# Reading a nanobody interface on a DUF1844 protein, edit by edit

An arginine stands beside a proline-rich loop on the target, and it offers a positive charge at the edge of a mostly greasy surface. The target is a DUF1844 domain-containing protein from a Planctomycetota bacterium, and the binder is a nanobody, a single antibody domain that grips mainly through three loops, CDR1 to CDR3. Every effect on binding described here comes from a structure prediction model's scoring of the interface; the structures are modelled too, and nothing was measured.

Target: MACILPTLLHRASKGVIMSDASSALPEANFLTFCSGLCTQALMQLGEVPFPDSGQRQENLPFARYTIDILCILREKTQGNLTQEERSYLDAAIEDLQTRMAQKQS

Starting nanobody: QVQLQESGGGLVQAGGSLRLSCAASGSTSIFLALTWYRQAPGKQREWVATMLGDGVLSYASSVEGRFTLSRDNAKNTVYLQMNSLKPEDTAVYYCNLVRLSGEYWGQGTQVTVSS

The predicted pose of the binder on its target:
Amino acid sequence: MACILPTLLHRASKGVIMSDASSALPEANFLTFCSGLCTQALMQLGEVPFPDSGQRQENLPFARYTIDILCILREKTQGNLTQEERSYLDAAIEDLQTRMAQKQS
Amino acid sequence: QVQLQESGGGLVQAGGSLRLSCAASGSTSIFLALTWYRQAPGKQREWVATMLGDGVLSYASSVEGRFTLSRDNAKNTVYLQMNSLKPEDTAVYYCNLVRLSGEYWGQGTQVTVSS
């Protein structure tokens, strides 16, 4: 929680409006953390627009890295997830790996 | 199965305001990205604004400062507050949602700004 606020305050001098951003925040939990990594991978796969341009661009080496991080997270959390959390993470990794394979074929 | 329902469009005079809603049905409120696009007759679909699931917001330069995204997690709804509307904002506005289960589009809501 507190780790994010200093970064947002630092960016206020560059035109980022800190108080407006808080109304867009999800609940802080494992699922929303994982979904953030999924979004990063999708942006890197060219499937979601980048925030600063609204354009879709591929960067497959970065997408591979992000997918690998999700795989590591799955292994490091083995035995410590709820059924919902495990199902989400498994489905996310499968989906992203499928998309990655389609881009590289 | 996810269904998107857009609402809040209509006719408004220049300088006025509208608030569009994009509500998702389904078993979870978690989304990866929710994007508003718009398309005027005879023009290409134009990116308007994106809310990432982690709360990062981005806006097209043509609407920055006038349009504001927000979310209501309890209602699984994302809002686009459109202020200081111009005739050039006239278009069908589409909600696009990316979730783990796939990408979904609404059918669009008409916004008409009269001069």
């Amino acid at each position: 929680m507190a780790c994010i606020l200093p970064t947002l305050l630092h960016r206020a001098s560059k035109g980022v409006i800190m108080s407006d951003a808080s109304s867009a925040l999800p609940e802080a939990n494992f699922l929303t953390f994982c979904s953030g990594l999924c979004t990063q991978a999708l942006m890197q796969l060219g499937e979601v627009p980048f925030p600063d341009s609204g354009q879709r661009q591929e960067n497959l080496p970065f997408a591979r890295y992000t997918i690998d991080i999700l795989c590591i997270l799955r292994e490091k959390t083995q035995g410590n997830l709820t059924q919902e959390e495990r199902s989400y993470l498994d489905a996310a990794i499968e989906d992203l790996q499928t998309r990655m394979a389609q881009k590289q074929s | 199965q996810v269904q998107l329902q857009e609402s809040g469009g209509g006719l408004v005079q220049a300088g006025g305001s509208l608030r569009l809603s994009c509500a998702a049905s389904g078993s979870t409120s978690i989304f990866l990205a929710l994007t508003w696009y718009r398309q005027a007759p005879g023009k290409q679909r134009e990116w308007v604004a994106t809310m990432l699931g982690d709360g990062v917001l981005s806006y097209a330069s043509s609407v920055e400062g006038r349009f504001t995204l927000s979310r209501d997690n309890a209602k699984n709804t994302v809002y686009l507050q459109m202020n200081s509307l111009k005739p050039e904002d006239t278009a069908v506005y589409y909600c696009n949602l990316v979730r783990l289960s796939g990408e979904y589009w609404g059918q669009g809501t008409q916004v008409t700004v009269s001069s």

Numbering simply counts along each chain, not by an antibody scheme. The arginine is the target's R56, and in the starting model the binder's E103, in CDR3, forms a salt bridge with it. Nearby, the binder's V98 and A33 cover the target's V48, while V56 and S58 in CDR2 meet P51. Further along, CDR1 and CDR3 lean on two target helices, one carrying T39 and L42, the other Y88, A91 and A92. Each mutant below is compared with the template, the best design so far.

## L52→I + L57→V + S58→I + L100→F

Three replacements fall in CDR2 and one in CDR3. In the template, L52 rests against the target's T39 and M43, L57 against A24, and S58 hydrogen-bonds through its side chain to the backbone of P51. L100 lies against Y88, A91 and A92.

The mutant is predicted to bind worse, and the template stays. The model does not settle on a reliable placement, so there are no new contacts to read. Losing the polar group of S58 may contribute, but the four changes cannot be separated.

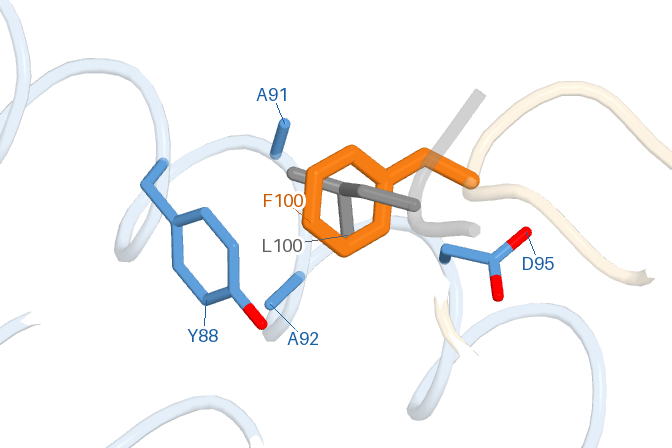
L100→F near the target's Y88, A91, A92 and D95, with the old side chain gray, the new one orange and the target's residues blue. The close-ups each come from a single predicted structure, whose polar contacts are dashed; the discussion ignores those that don't recur across predictions.

## T50→W + D54→F + S58→Y + N96→D

T50 and D54 only graze the target, at P49 and at L25 and P26 respectively. S58 is again the serine bonded to P51, and N96, in CDR3, sits at the fringe of R56. Three replacements bring in large aromatic rings; the fourth adds a negative charge.

This mutant is also predicted to bind worse, so the template is kept. Again the predicted placement is too uncertain to interpret. Three bulky rings at once may be more than the site can absorb, though no single one can be blamed.

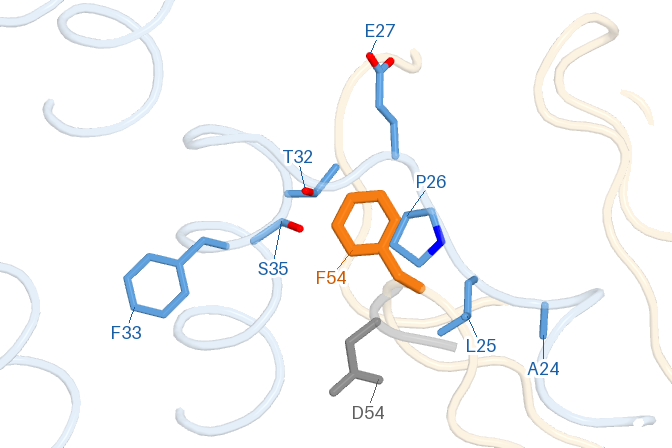
D54→F, with the mutant laid onto the earlier design's pose, near the target's L25, P26 and T32.

## I30→F

I30, in CDR1, touches the target's L31 and Y88. The replacement exchanges a branched greasy side chain for a flat aromatic one.

The mutant is predicted to bind better and becomes the new template. F30 keeps both neighbors while the whole pose shifts: W47 now reaches P49 and N96 hydrogen-bonds to R56, but L32 no longer packs against T39, and M51 and L57 come away from A24. An aromatic ring probably suits the company of Y88, itself aromatic.

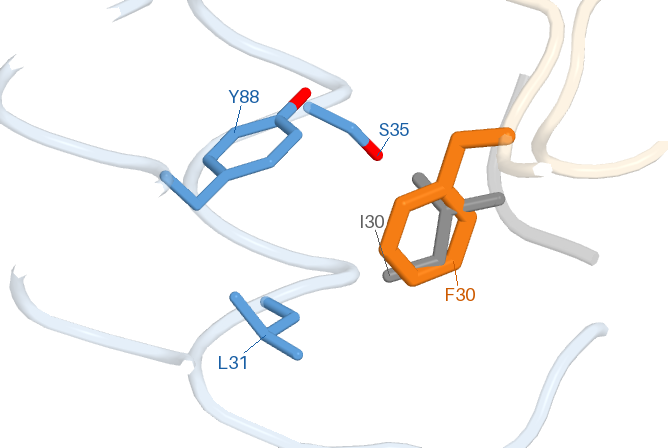
I30→F beside the target's L31, S35 and Y88.

## V98→P

V98 sits in CDR3 and covers the target's V48. Proline is also nonpolar and of similar size, but its ring locks part of the backbone.

The mutant is predicted to bind far worse, and the template remains. The model finds no placement it can trust, so the contacts cannot say what failed. The likely culprit is proline's stiffness, which may keep CDR3 from taking the shape it needs.

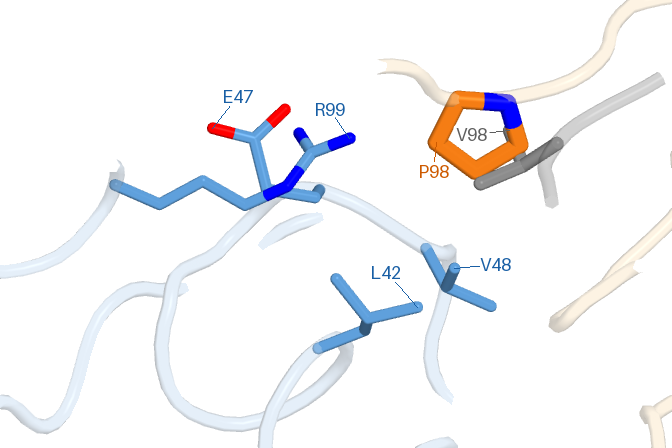
V98→P near the target's V48, L42 and E47.

## S58→G

In the current template S58 still packs against the target's P51, at the end of CDR2. Glycine removes the side chain altogether.

The mutant is predicted to bind better, and G58 is carried forward. G58 itself merely brushes P51, but the pose shifts and W47, L52 and V56 all close in on that proline. W47 gives up P49 in exchange, and the N96 bond to R56 disappears. The inference is that a smaller residue here leaves room for greasy neighbors to gather around P51.

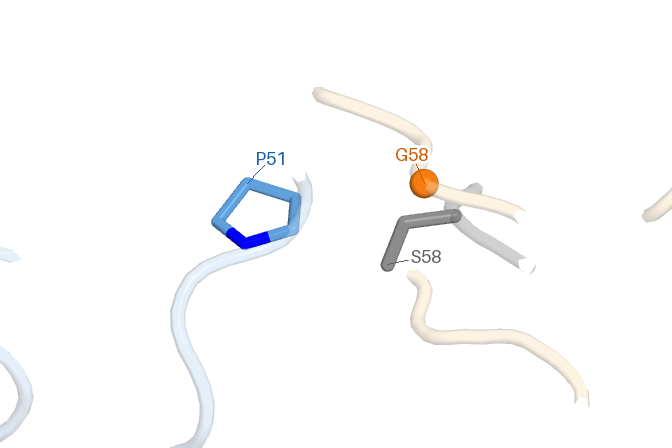
S58→G at the target's P51.

## S29→F + F30→I + V56→T + G58→S

Two of these replacements, F30→I and G58→S, restore starting residues. S29 has no steady contact with the target, F30 touches L31 and T32, V56 lies against P51, and G58 skims the same proline.

The mutant is predicted to bind far worse, so F30 and G58 stay in the template. F29 finds no steady partner, I30 keeps only L31, T56 still meets P51, and S58 regains its hydrogen bond to P51's backbone. Meanwhile, E103 loses its salt bridge with R56. That lost charge pairing may account for part of the drop; which replacement is responsible remains open.

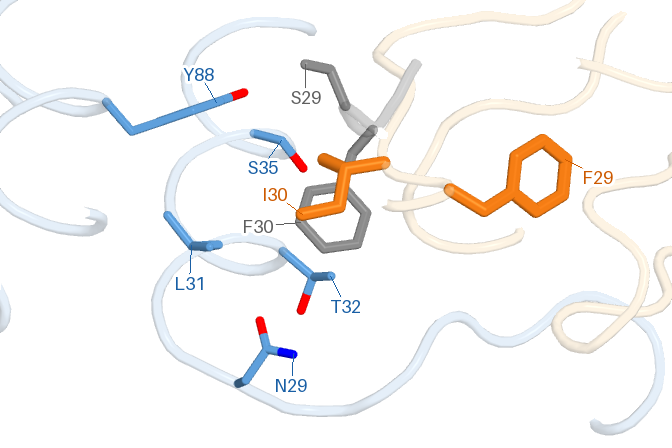
S29→F and F30→I near the target's L31, T32 and Y88.

## L32→S

L32, in CDR1, lies against S35, C38, T39 and L42 on a target helix, and its backbone hydrogen-bonds to T39. Serine is smaller and polar.

The mutant is predicted to bind better, and S32 enters the template. S32 touches only T39, but also hydrogen-bonds to it, and L100 gains contact with the target's L96. A polar partner for T39 may offset some of the lost greasy contact, although the contacts alone do not fully explain the gain.

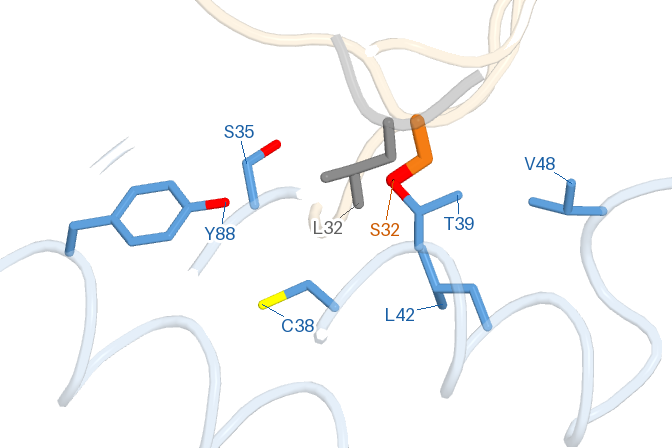
L32→S near the target's S35, C38, T39 and L42.

## G58→D

G58 is the glycine that lightly meets P51. Aspartate adds a short side chain with a negative charge.

The mutant is predicted to bind far worse, and G58 is retained. D58 does pack against P51, but the pose shifts, F30 leaves L31, and S32 loses T39 entirely. E103 also ends up near the target's E47, where two negative charges would repel. Added bulk at a tight position is a plausible cause.

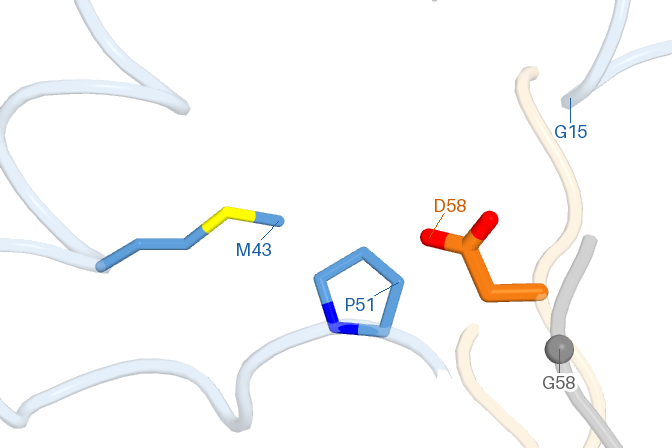
G58→D near the target's P51, M43 and G15.

## L100→W

L100 is CDR3's greasy anchor, set among the target's C38, Y88, A92, D95 and L96, with a backbone hydrogen bond to the target's R99. Tryptophan is much larger, but still largely nonpolar.

The mutant is predicted to bind worse, so L100 stays. On paper W100 looks well connected: it adds A91 and a hydrogen bond to Y88, keeps the backbone bond, and loses only L96. The contacts therefore do not explain the result. One possibility is that the larger ring fits at some cost in crowding.

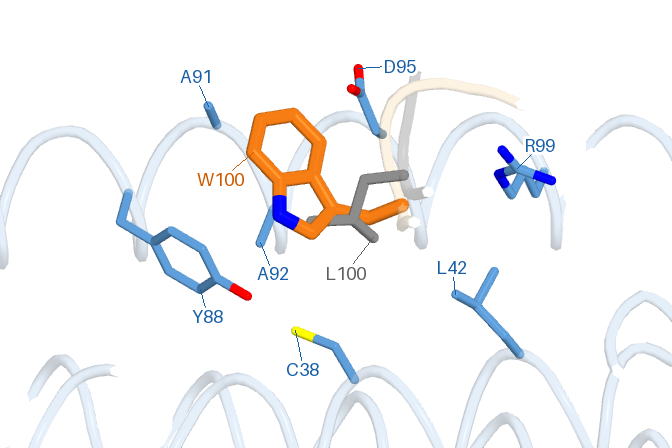
L100→W among the target's C38, Y88, A91, A92 and D95.

## T35→F

T35, in CDR1, just reaches the target's P49. Phenylalanine offers far more surface to that loop.

The mutant is predicted to bind far worse, and T35 is kept. F35 does cover V48 and P49, and T50 picks up P51. But A33 and V98 both lose V48, and L100 loses Y88. The large ring seems to take space that smaller residues were already using well.

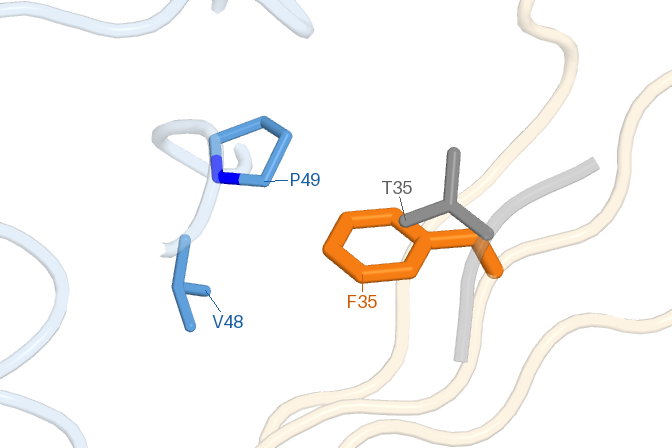
T35→F against the target's V48 and P49.

## G55→W + L100→R + G102→S + E103→Y

One replacement is in CDR2 and three are in CDR3. G55 brushes A24, L100 is the greasy anchor, G102 grazes the target's R99, and E103 holds the salt bridge with R56.

The mutant is predicted to bind far worse, leaving the template unchanged. No dependable placement emerges. The set puts a charge where a greasy side chain sat and removes the acid facing R56, both plausible reasons for harm, but their shares cannot be separated.

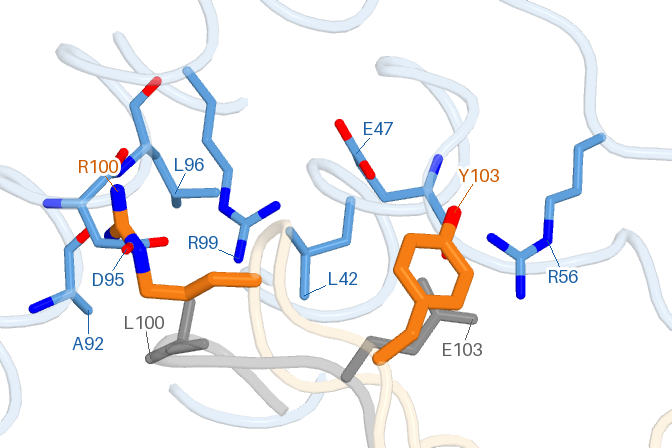
L100→R and E103→Y, with the mutant laid onto the earlier design's pose, near the target's R56, A92 and D95.

## F30→H

F30 now touches L31, T32, S35 and Y88 of the target. Histidine keeps a flat aromatic ring, but a smaller and more polar one.

The mutant is predicted to bind about equally well, so F30 stays in the template. H30 holds on to L31 and Y88 and gives up T32 and S35. The shared aromatic character may be what matters beside Y88.

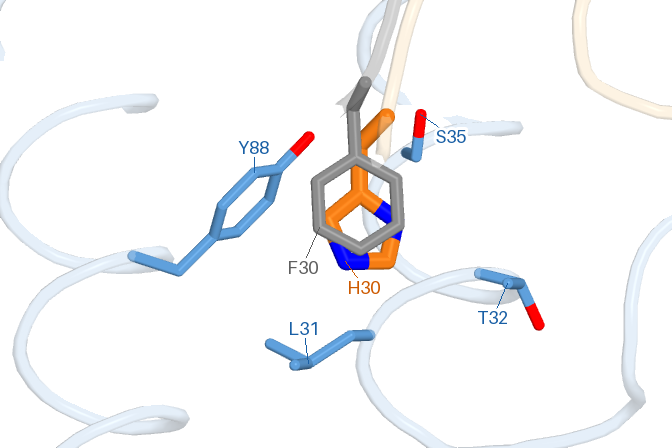
F30→H near the target's L31, T32, S35 and Y88.

## R99→W

The binder's own R99, in CDR3, lightly meets the target's L42 and the target's R99. Tryptophan replaces a long, positively charged side chain with a broad aromatic one.

The mutant is predicted to bind worse, and the arginine remains. W99 gets only a glancing touch on Y88, while L52 loses M43 and L100 loses L96. S32 does gain a backbone hydrogen bond to T39. A large, mostly nonpolar ring with so little to cover probably earns nothing here.

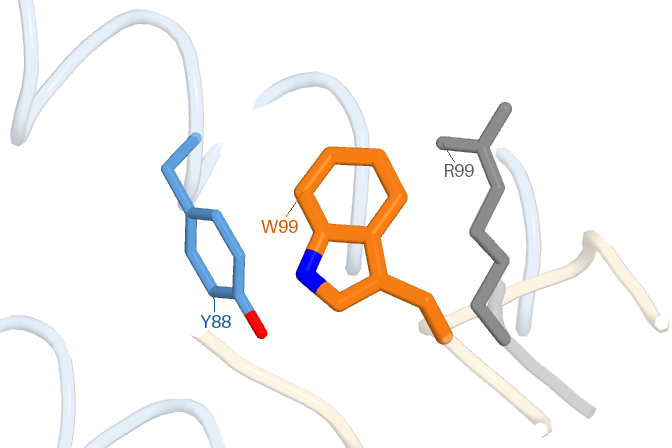
R99→W in the binder, near the target's Y88.

## G102→S

G102, in CDR3, slightly touches the target's R99. Serine adds only a small polar group.

The mutant is predicted to bind worse, so G102 is kept. S102 makes the same slight touch, but its neighbors rearrange: S101 gains hydrogen bonds to D95 and R99, while L100 loses C38, L96 and its backbone bond to R99. Glycine's flexibility may be what this stretch of loop needs.

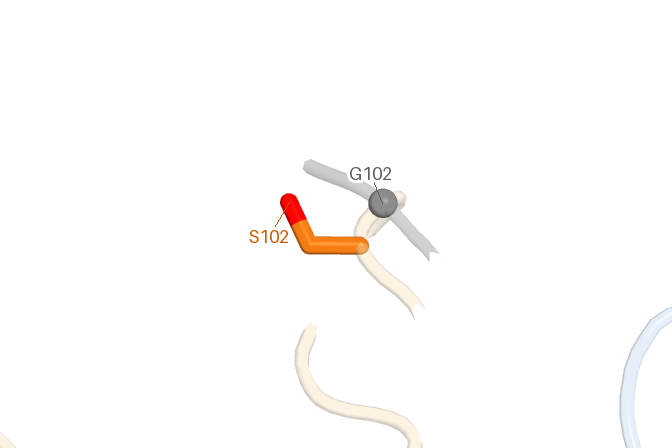
G102→S in CDR3, where no target residue lies close enough to be drawn.

## G58→R

G58 still skims P51. Arginine is long and positively charged, and the target's acidic D52 is close by.

The mutant is predicted to bind far worse, and the glycine stays. R58 does form a salt bridge with D52 and packs against P51. However, the pose shifts, L52 loses M43 and P51, and V56 loses P51. The new charge pair does not seem to repay the bulk that displaces those greasy contacts.

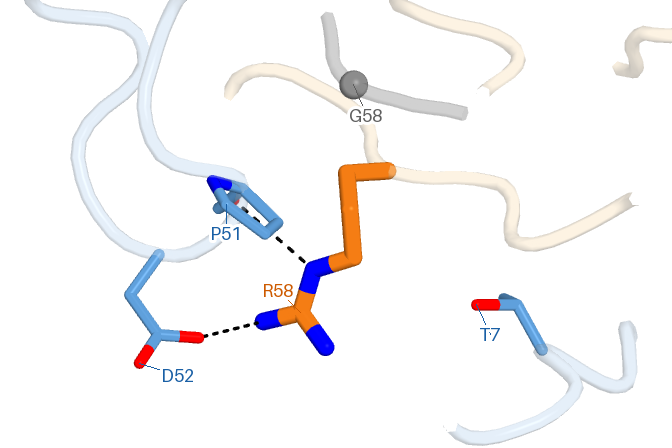
G58→R near the target's P51 and D52.

## F31→Q + S32→Q + T35→I + G55→V

F31 grazes S35, S32 hydrogen-bonds to T39, T35 just reaches P49, and G55 brushes A24. Three of the replacements are in CDR1 and one is in CDR2.

The mutant is predicted to bind far worse, so none is adopted. The binder adopts a different pose, in which Q31 hydrogen-bonds to Y88 and I35 packs against P49, but Q32 and V55 have no steady partner. Losing the T39 contact may hurt, though the set does not isolate it.

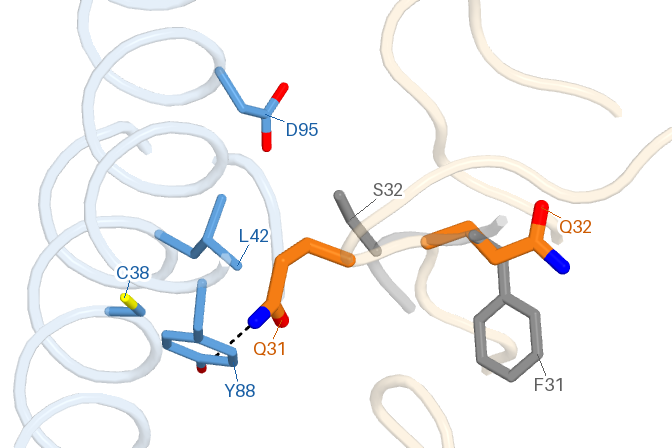
F31→Q and S32→Q, with the old binder laid onto the new pose, near the target's L42, Y88 and D95.

## S32→L + L52→Y + D54→I + S101→G

S32→L restores the starting leucine. S32 is bonded to T39, L52 lies against M43 and P51, D54 skims A24, L25 and P26, and S101 slightly touches D95 and R99.

The mutant is predicted to bind better, and all four replacements join the template. L32 packs against S35 and L42. Y52 covers T39, M43 and P51 and hydrogen-bonds to P49's backbone, I54 grazes the helix around S35, and G101 makes a backbone hydrogen bond to D95. L100 loses some contacts, and E103 again sits near E47. Tyrosine's mix of ring and hydroxyl suits this greasy yet polar patch, but the gain belongs to the set.

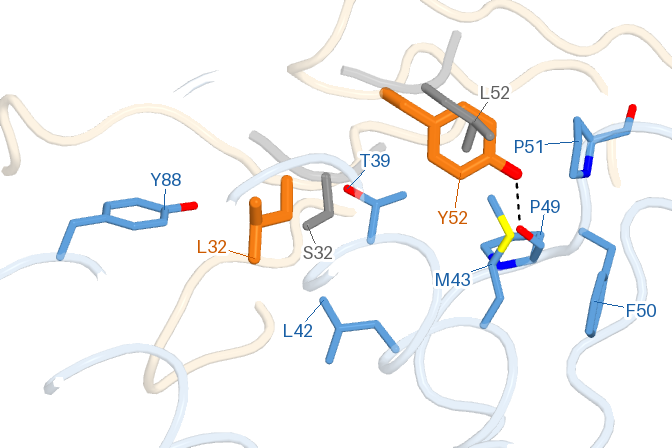
S32→L and L52→Y near the target's T39, L42, M43, P49 and P51.

## R99→K

The binder's R99 makes a backbone hydrogen bond to the target's R99. Lysine keeps the length and positive charge.

The mutant is predicted to bind about as well as the template, which stays as it is. The backbone bond persists, as might be expected when the side chain is not the part making it.

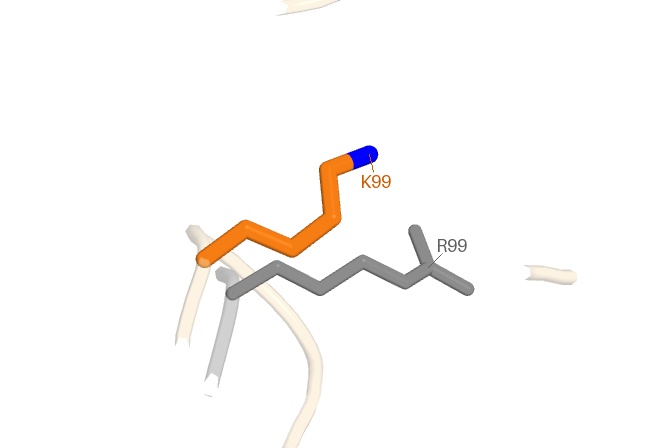
R99→K in the binder, where no target residue lies close enough to be drawn.

## The design that stands at the end

The overall best carries I30→F, L52→Y, D54→I, S58→G and S101→G relative to the start, with L32 back in place. It is predicted to bind far better than the starting nanobody, with a confidently modelled interface.

Final nanobody: QVQLQESGGGLVQAGGSLRLSCAASGSTSFFLALTWYRQAPGKQREWVATMYGIGVLGYASSVEGRFTLSRDNAKNTVYLQMNSLKPEDTAVYYCNLVRLGGEYWGQGTQVTVSS

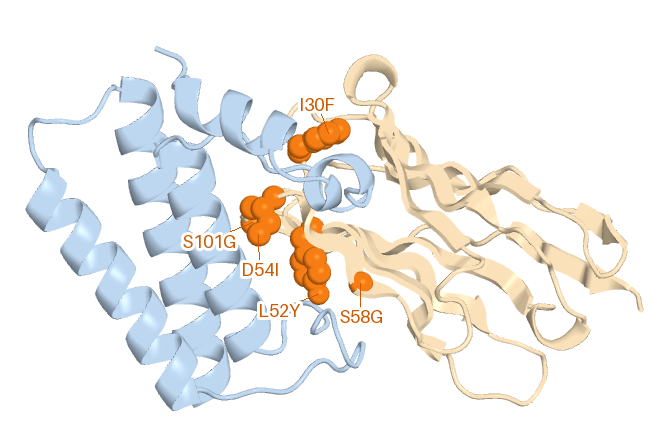
The whole final complex, with the target pale blue, the binder pale orange and the side chains that differ from the start as orange spheres.

## What this target wants from a binder

The predictions favor a compact greasy grip with a few well-placed polar contacts. In CDR3, they favor valine at 98, over V48, and leucine at 100, against Y88, A91 and A92; proline at 98 and tryptophan at 100 each do worse alone. Position 99 tolerates either long basic residue but not tryptophan, and position 102 favors glycine over serine. An acid at 103 pairs with R56 and looks worth keeping, though it was replaced only alongside other changes.

In CDR2, glycine is favored at 58: aspartate and arginine there are both far worse, even when arginine finds a charge partner. This leaves W47 and V56 free to crowd around P51. Tyrosine at 52 looks promising, bridging the proline loop and the helix, but it arrived together with I54, G101 and L32, so its own value is unproven.

In CDR1, an aromatic residue is favored at 30, although F30 is not among the firm contacts of the final model, so its benefit may be partly indirect. Threonine at 35 should not give way to phenylalanine. Position 32 is unsettled: serine helped in one setting, and leucine returned within a successful set. Above all, the predictions advise against adding bulk where the fit is already close, even when the new side chain finds contacts of its own.